# Side-chain substitutions in a minibinder against a Chloracidobacterium CoA-binding protein

The surface that this minibinder covers on its target, a CoA-binding protein from Chloracidobacterium, is formed by two helical stretches and the loops beside them. It combines nonpolar side chains, exposed backbone and charges of both signs.

The target sequence is: MAWIFERCRRIAVVGLSSKPDRASYGVSRFMLEWGYDIVPVNPMETEVFGRTSHPDLASVPGEIDLVNVFRRSEDAPPIVEAAIAKGAKALWLQLGVVHPSIQRARDAGLRVIADRCLMIERQRLA

The 89-residue starting binder is: PKKELFEKMEKVIEKIKANPNMSFEELKKEVEKVYKEVGLSEKDIKELMKAMEDEREDAKKEPGGISNEQLQFDLVGGVGLISAYYALR

This is the structural model for those sequences.
């Protein structure tokens, strides 16, 4: 847990909504205010927090340290593969998001957290 | 009070995991209990509970739908935690 917060600065947030009352928005706002770099990844958005939203992980320029996922569990497998292909250090699936495919990311060397809230865990270590 | 909010809301999250068929009325009761315990004003609680109801109705309009369990986690992680976090300032 602490390793992720110490080693990861650039976070790609898959499923980041522009609606202020959505968990993806609020968690990402909290992390942005904490000092992390937030990269929105959502084909249904053009811009969030003044930052371009990319349609997928492959489209994001540069390296991504952490992939944070706000998607249904059944949608996880292609995101797991994209995180591996992107060379991310960690994969973090939010509350209620659990899928056996995340073992693929662990086997590829990623640190994997599932069914946890990034904001809650950041605040716990503060 | 902010740490207390997070700790208590984490227990609500565990209740959702233990009972994926939890009704929205049950969820509201659990969340409201946390708000009272952490010392939010009656006015803030009313506004936060209204915002949770509004977010739920808005999320139900989404094409493709959302499972009841995922909606409950989204509500707790959004209005339940984040809006309350900023109200406690």

All structures and binding outcomes described here are computed predictions, not measurements. Each round makes substitutions in the template, the best design so far, and is judged against it.

Round 1. F73V and Y86L shrink two aromatic residues in binder helix 4. Phe73 rests on target Leu95 and Gly96, while Tyr86 lies against target Arg29 and hydrogen-bonds to Glu33. Together the substitutions compromise predicted affinity, and the template is kept. The variant cannot be placed reliably on the target, so its contacts are unknown. Lost aromatic surface is a plausible cause, though neither substitution can be singled out.

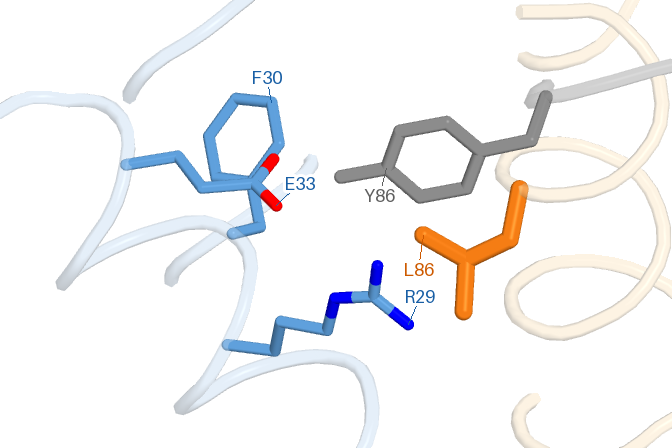
Y86L is shown beside target Arg29, Phe30 and Glu33, with the old side chain gray, the new one orange and the target residues blue. In every panel, a dashed line is a polar contact in that particular model; only those that persist from model to model count as bonds in the text.

Round 2. V79Y enlarges a helix 4 valine that touches target Asp21. Applied to the template, it is binding-neutral in the model and is not retained. The tyrosine only grazes Asp21, so its extra bulk apparently adds little.

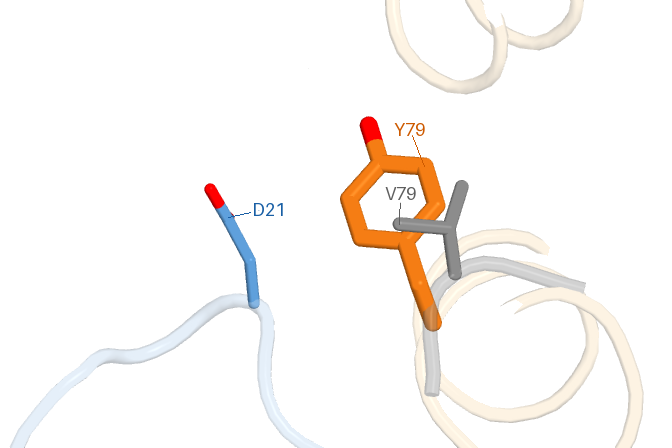
V79Y is shown beside target Asp21.

Round 3. F6S removes a helix 1 ring that sits against target Met119, Ile120 and Gln123. Predicted binding is flat, and the template stands. Ser6 hydrogen-bonds to Gln123, and binder Gln70 gains a bond to the target Leu95 backbone. These gains may offset the lost packing.

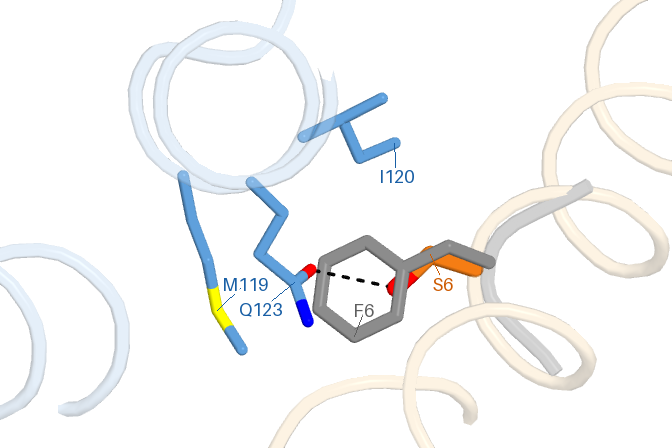
F6S is shown with target Met119, Ile120 and Gln123.

Round 4. D58E lengthens a helix 3 aspartate that forms salt bridges with target Lys19 and Arg22. Computed binding stays put, and Asp58 remains. The glutamate loses these bridges and merely brushes Lys19, which suggests that they contribute little, as is common for ion pairs exposed to water.

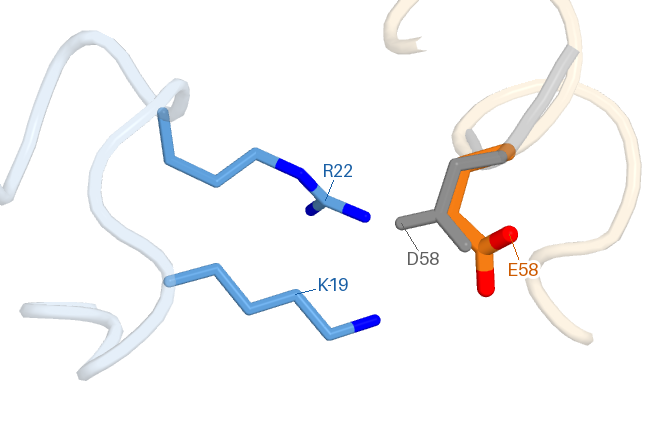
D58E is shown with target Lys19 and Arg22.

Round 5. G77T adds a side chain in helix 4, where glycine scarcely reaches target Ala23 and Met119. The substitution strengthens the predicted interaction and enters the template. Thr77 settles against Ala23, and binder Gln70 gains a hydrogen bond to the target Leu95 backbone. Threonine probably fills space that glycine leaves empty.

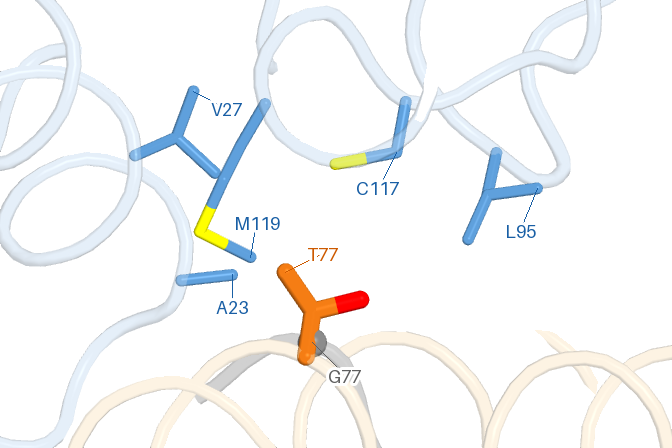
G77T is shown among target Ala23, Val27, Leu95, Cys117 and Met119.

Round 6. F6H puts a more polar ring in place of the phenylalanine that contacts target Met119, Ile120 and Gln123. The variant has lower predicted affinity and is set aside. His6 keeps Met119 and Gln123 but loses Ile120, and binder Gln70 loses its backbone bond. Since serine is tolerated here, the cost may come from holding a polar ring against nonpolar surface without a compensating hydrogen bond.

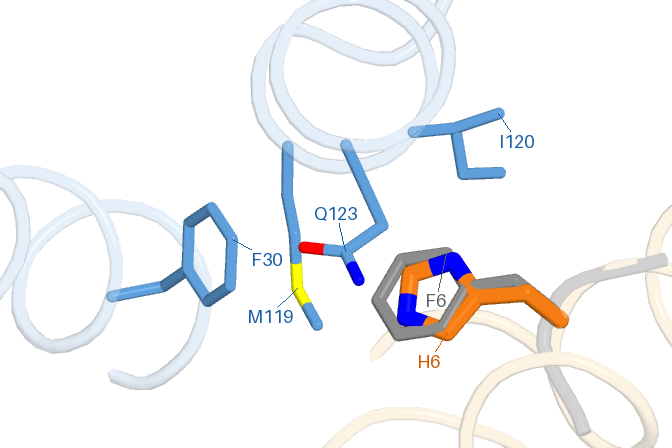
F6H is shown with target Phe30, Met119, Ile120 and Gln123.

Round 7. I82S replaces a helix 4 isoleucine lying against target Gly26, Val27 and Met119. Introduced into the binder, it greatly improves predicted affinity and is carried forward. Ser82 still touches Gly26 and Met119 and now hydrogen-bonds to the Gly26 backbone. Binder Phe6 also reaches target Phe30, and binder Tyr85 reaches Met119. Glycine leaves the target backbone accessible, and a small hydroxyl side chain probably exploits this while letting its neighbors seat closer.

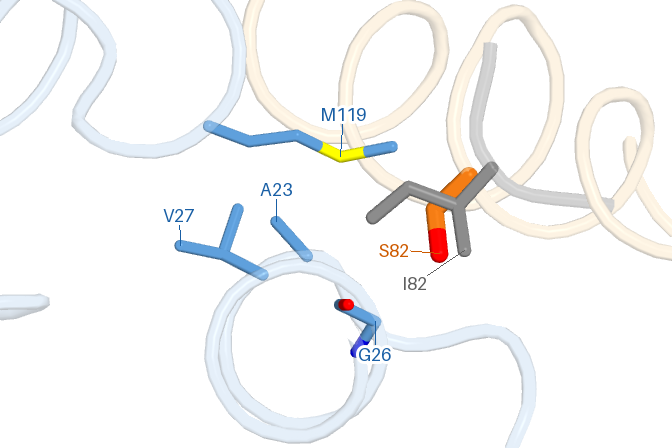
I82S is shown among target Ala23, Gly26, Val27 and Met119.

Round 8. G64W and Y86W introduce two tryptophans. Gly64, in a binder loop, bonds through its backbone to target Arg72, while Tyr86 touches target Arg29 and hydrogen-bonds to Glu33 and the Phe30 backbone. The pair disfavors binding in the model and is dropped. Trp64 keeps its bond and adds contact with Arg72, whereas Trp86 lies against Arg29 and Glu33 without hydrogen bonding. Loss of the tyrosine hydroxyl may be responsible, but the substitutions are not tested separately.

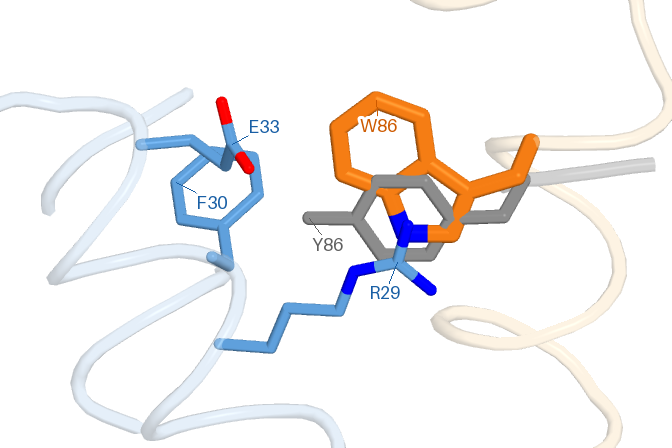
Y86W is shown with target Arg29, Phe30 and Glu33.

Round 9. V79K places a positive charge where valine touches target Asp21. Predicted binding is sharply down, so Val79 stays. Lys79 forms a salt bridge with Asp21, but binder Ser83 loses its hydrogen bond to that residue, and binder Gln70 shifts from target Leu95 and Gly96 to the Arg71 backbone. Accommodating the new ion pair may pull the helix out of a better position.

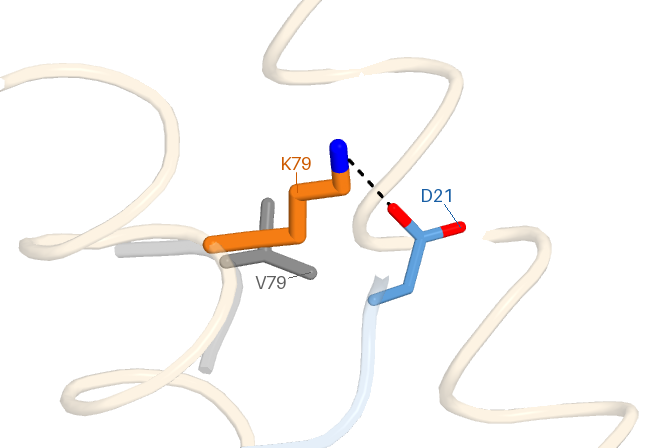
V79K is shown beside target Asp21.

Round 10. G64W and Y86K alter the glycine bonded to target Arg72 and the tyrosine that meets target Arg29, Phe30 and Glu33. Computed binding goes down, and neither is kept. Trp64 touches Arg72 without the backbone bond, Lys86 contacts Arg29 and pairs with Glu33, and binder Gln70 again leaves target Leu95 and Gly96. The added salt bridge seems insufficient to repay the combined losses.

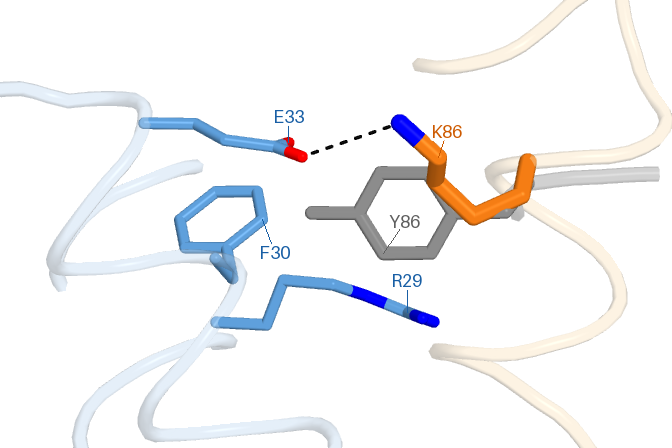
Y86K is shown with target Arg29, Phe30 and Glu33.

Round 11. S82T adds a methyl group to the serine bonded to target Gly26, and Y86D replaces the tyrosine spanning target Arg29, Phe30 and Glu33. Together they weaken the predicted interaction, leaving the template unchanged. Thr82 touches target Gly26 and Met119 but lacks the backbone bond, while Asp86 pairs with Arg29 and gives up the other contacts. Either loss could account for the result.

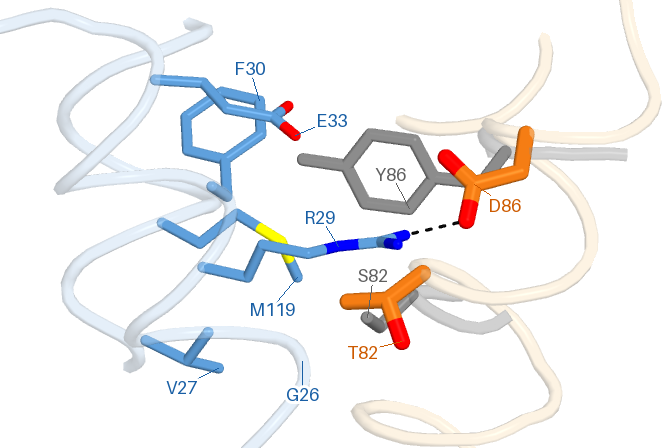
S82T and Y86D are shown with target Gly26, Val27, Arg29, Phe30, Glu33 and Met119.

Round 12. T77G restores glycine where threonine rests on target Ala23. The variant has lower predicted affinity, so Thr77 is retained. Gly77 hardly reaches Ala23 and no other contact changes, supporting the inference that filling this space matters.

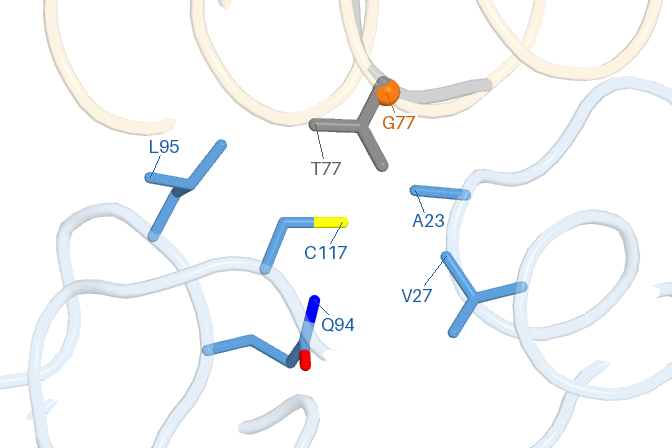
T77G is shown among target Ala23, Val27, Gln94, Leu95 and Cys117.

Round 13. A59L enlarges a helix 3 alanine with no consistent target contact, and S83K replaces the helix 4 serine that hydrogen-bonds to target Asp21. The pair gives improved predicted affinity, and both join the template. Leu59 lies against target Arg22, Lys83 forms a salt bridge with Asp21, and binder Lys17 gains a bond to the target Asp115 backbone. Position 83 may offer lysine a better approach to Asp21 than position 79 does, although the gain could equally come from the leucine.

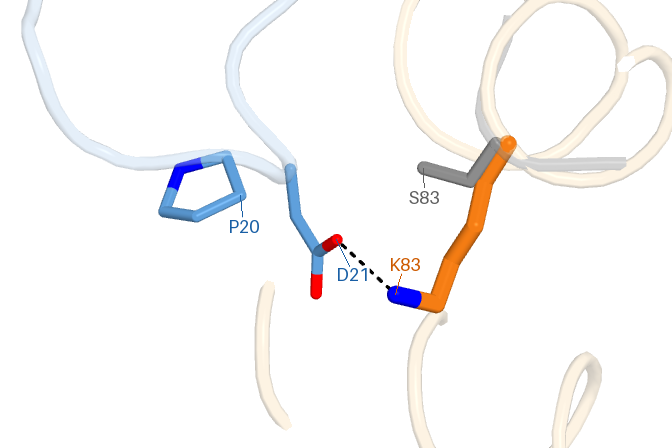
S83K is shown with target Pro20 and Asp21.

Round 14. E55K reverses a helix 3 charge that sits near target Asp21 and pairs with Arg22, while L81F enlarges a helix 4 leucine touching target Met119 and Ile120. In the model, the combination strongly disfavors binding and is discarded. Lys55 pairs with Asp21 but lies close to the like-charged Arg22, and Phe81 loses Ile120. The salt bridges of binder Asp58 and the backbone bond of binder Gln70 also disappear. Charge repulsion, a poorly fitting ring or both may be responsible.

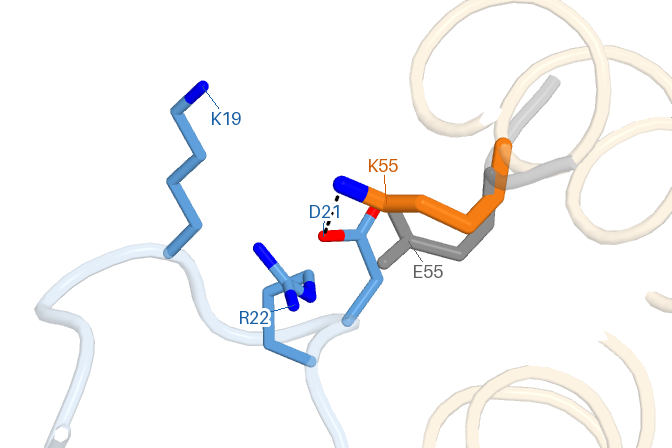
E55K is shown with target Lys19, Asp21 and Arg22.

Round 15. I13L changes the branching of a helix 1 side chain that contacts target Leu95. Predicted binding is level with the template, which keeps Ile13. Leucine makes the same contact, so either nonpolar shape appears adequate.

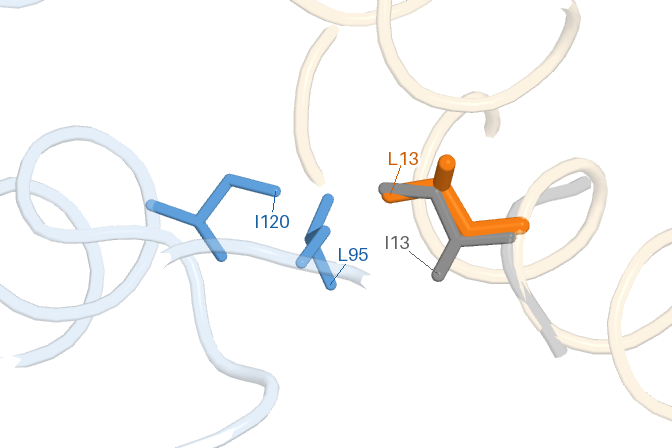
I13L is shown with target Leu95 and Ile120.

Round 16. Q70I and S82L make two helix 4 residues nonpolar. Gln70 hydrogen-bonds to the target backbone at Leu95, and Ser82 does so at Gly26. Computed binding falls, and the template stands. Both bonds are lost, although Ile70 touches target Gly96 and Leu82 spreads across target Gly26, Val27, Phe30 and Met119. Broader nonpolar contact seems a poor exchange for these bonds, consistent with round 7, though the two effects cannot be separated.

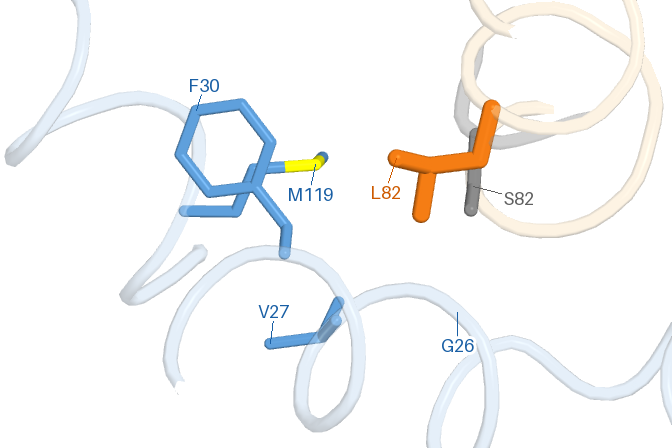
S82L is shown among target Gly26, Val27, Phe30 and Met119.

Round 17. F6G removes the side chain that now contacts target Phe30, Met119, Ile120 and Gln123. It leaves the predicted interaction essentially alone and is not adopted. Gly6 only skims Ile120 and Gln123, and binder Gly64 and Ser82 lose their hydrogen bonds. New bonds from binder Lys2 to target Gln123 and from binder Lys3 to target Ala126 may compensate.

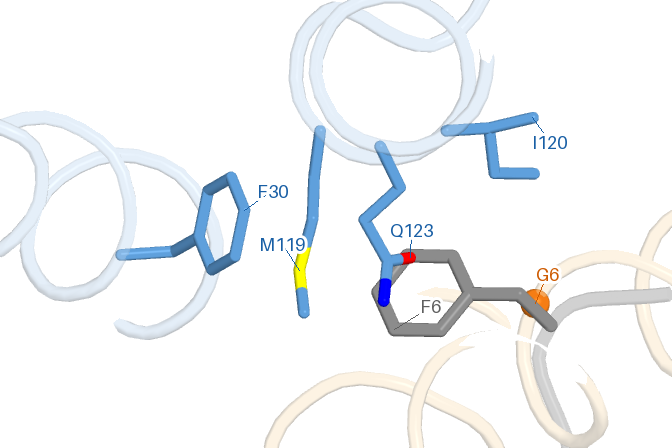
F6G is shown with target Phe30, Met119, Ile120 and Gln123.

Round 18. D58Y replaces the aspartate paired with target Lys19 and Arg22, and F73L replaces the ring on target Leu95 and Gly96. The variant has similar predicted affinity and is not carried forward. Tyr58 makes only glancing contact with Arg22, and Leu73 keeps Leu95. The salt bridges again look dispensable, and leucine may preserve enough nonpolar contact.

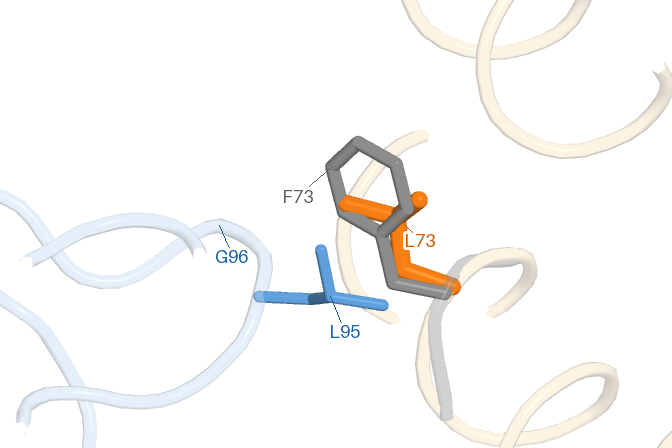
F73L is shown with target Leu95 and Gly96.

The best design overall carries A59L, G77T, I82S and S83K. It is predicted to bind far better than the starting binder, and its interface is modelled with confidence.

Its sequence is: PKKELFEKMEKVIEKIKANPNMSFEELKKEVEKVYKEVGLSEKDIKELMKAMEDEREDLKKEPGGISNEQLQFDLVTGVGLSKAYYALR

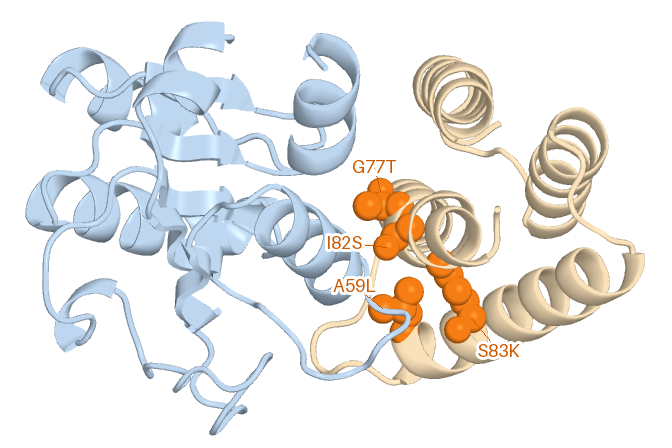
The whole final complex is shown with the target pale blue, the binder pale orange and the side chains that differ from the start as orange spheres.

The predictions favor an interface carried mainly by binder helix 4. The clearest preferences are a small hydrogen-bonding serine at position 82, facing the backbone of target Gly26, and threonine over glycine at position 77, against target Ala23. Binder Leu59 and Lys83 are favored as a pair, meeting target Arg22 and Asp21. Paired substitutions suggest, less firmly, keeping binder Tyr86 against target Arg29 and Glu33, binder Leu81 against target Met119 and Ile120, and both Gln70 and a sizable nonpolar residue at binder position 73 beside target Leu95.

Binder positions 6, 13 and 58 are more permissive, although histidine at 6 is disfavored. The predictions also argue against lysine at 79, bulky nonpolar residues at 82, and the combination of E55K with L81F. On this surface a new salt bridge does not by itself improve predicted binding, and the favored side chains are those that fit the available space while preserving the contacts around them.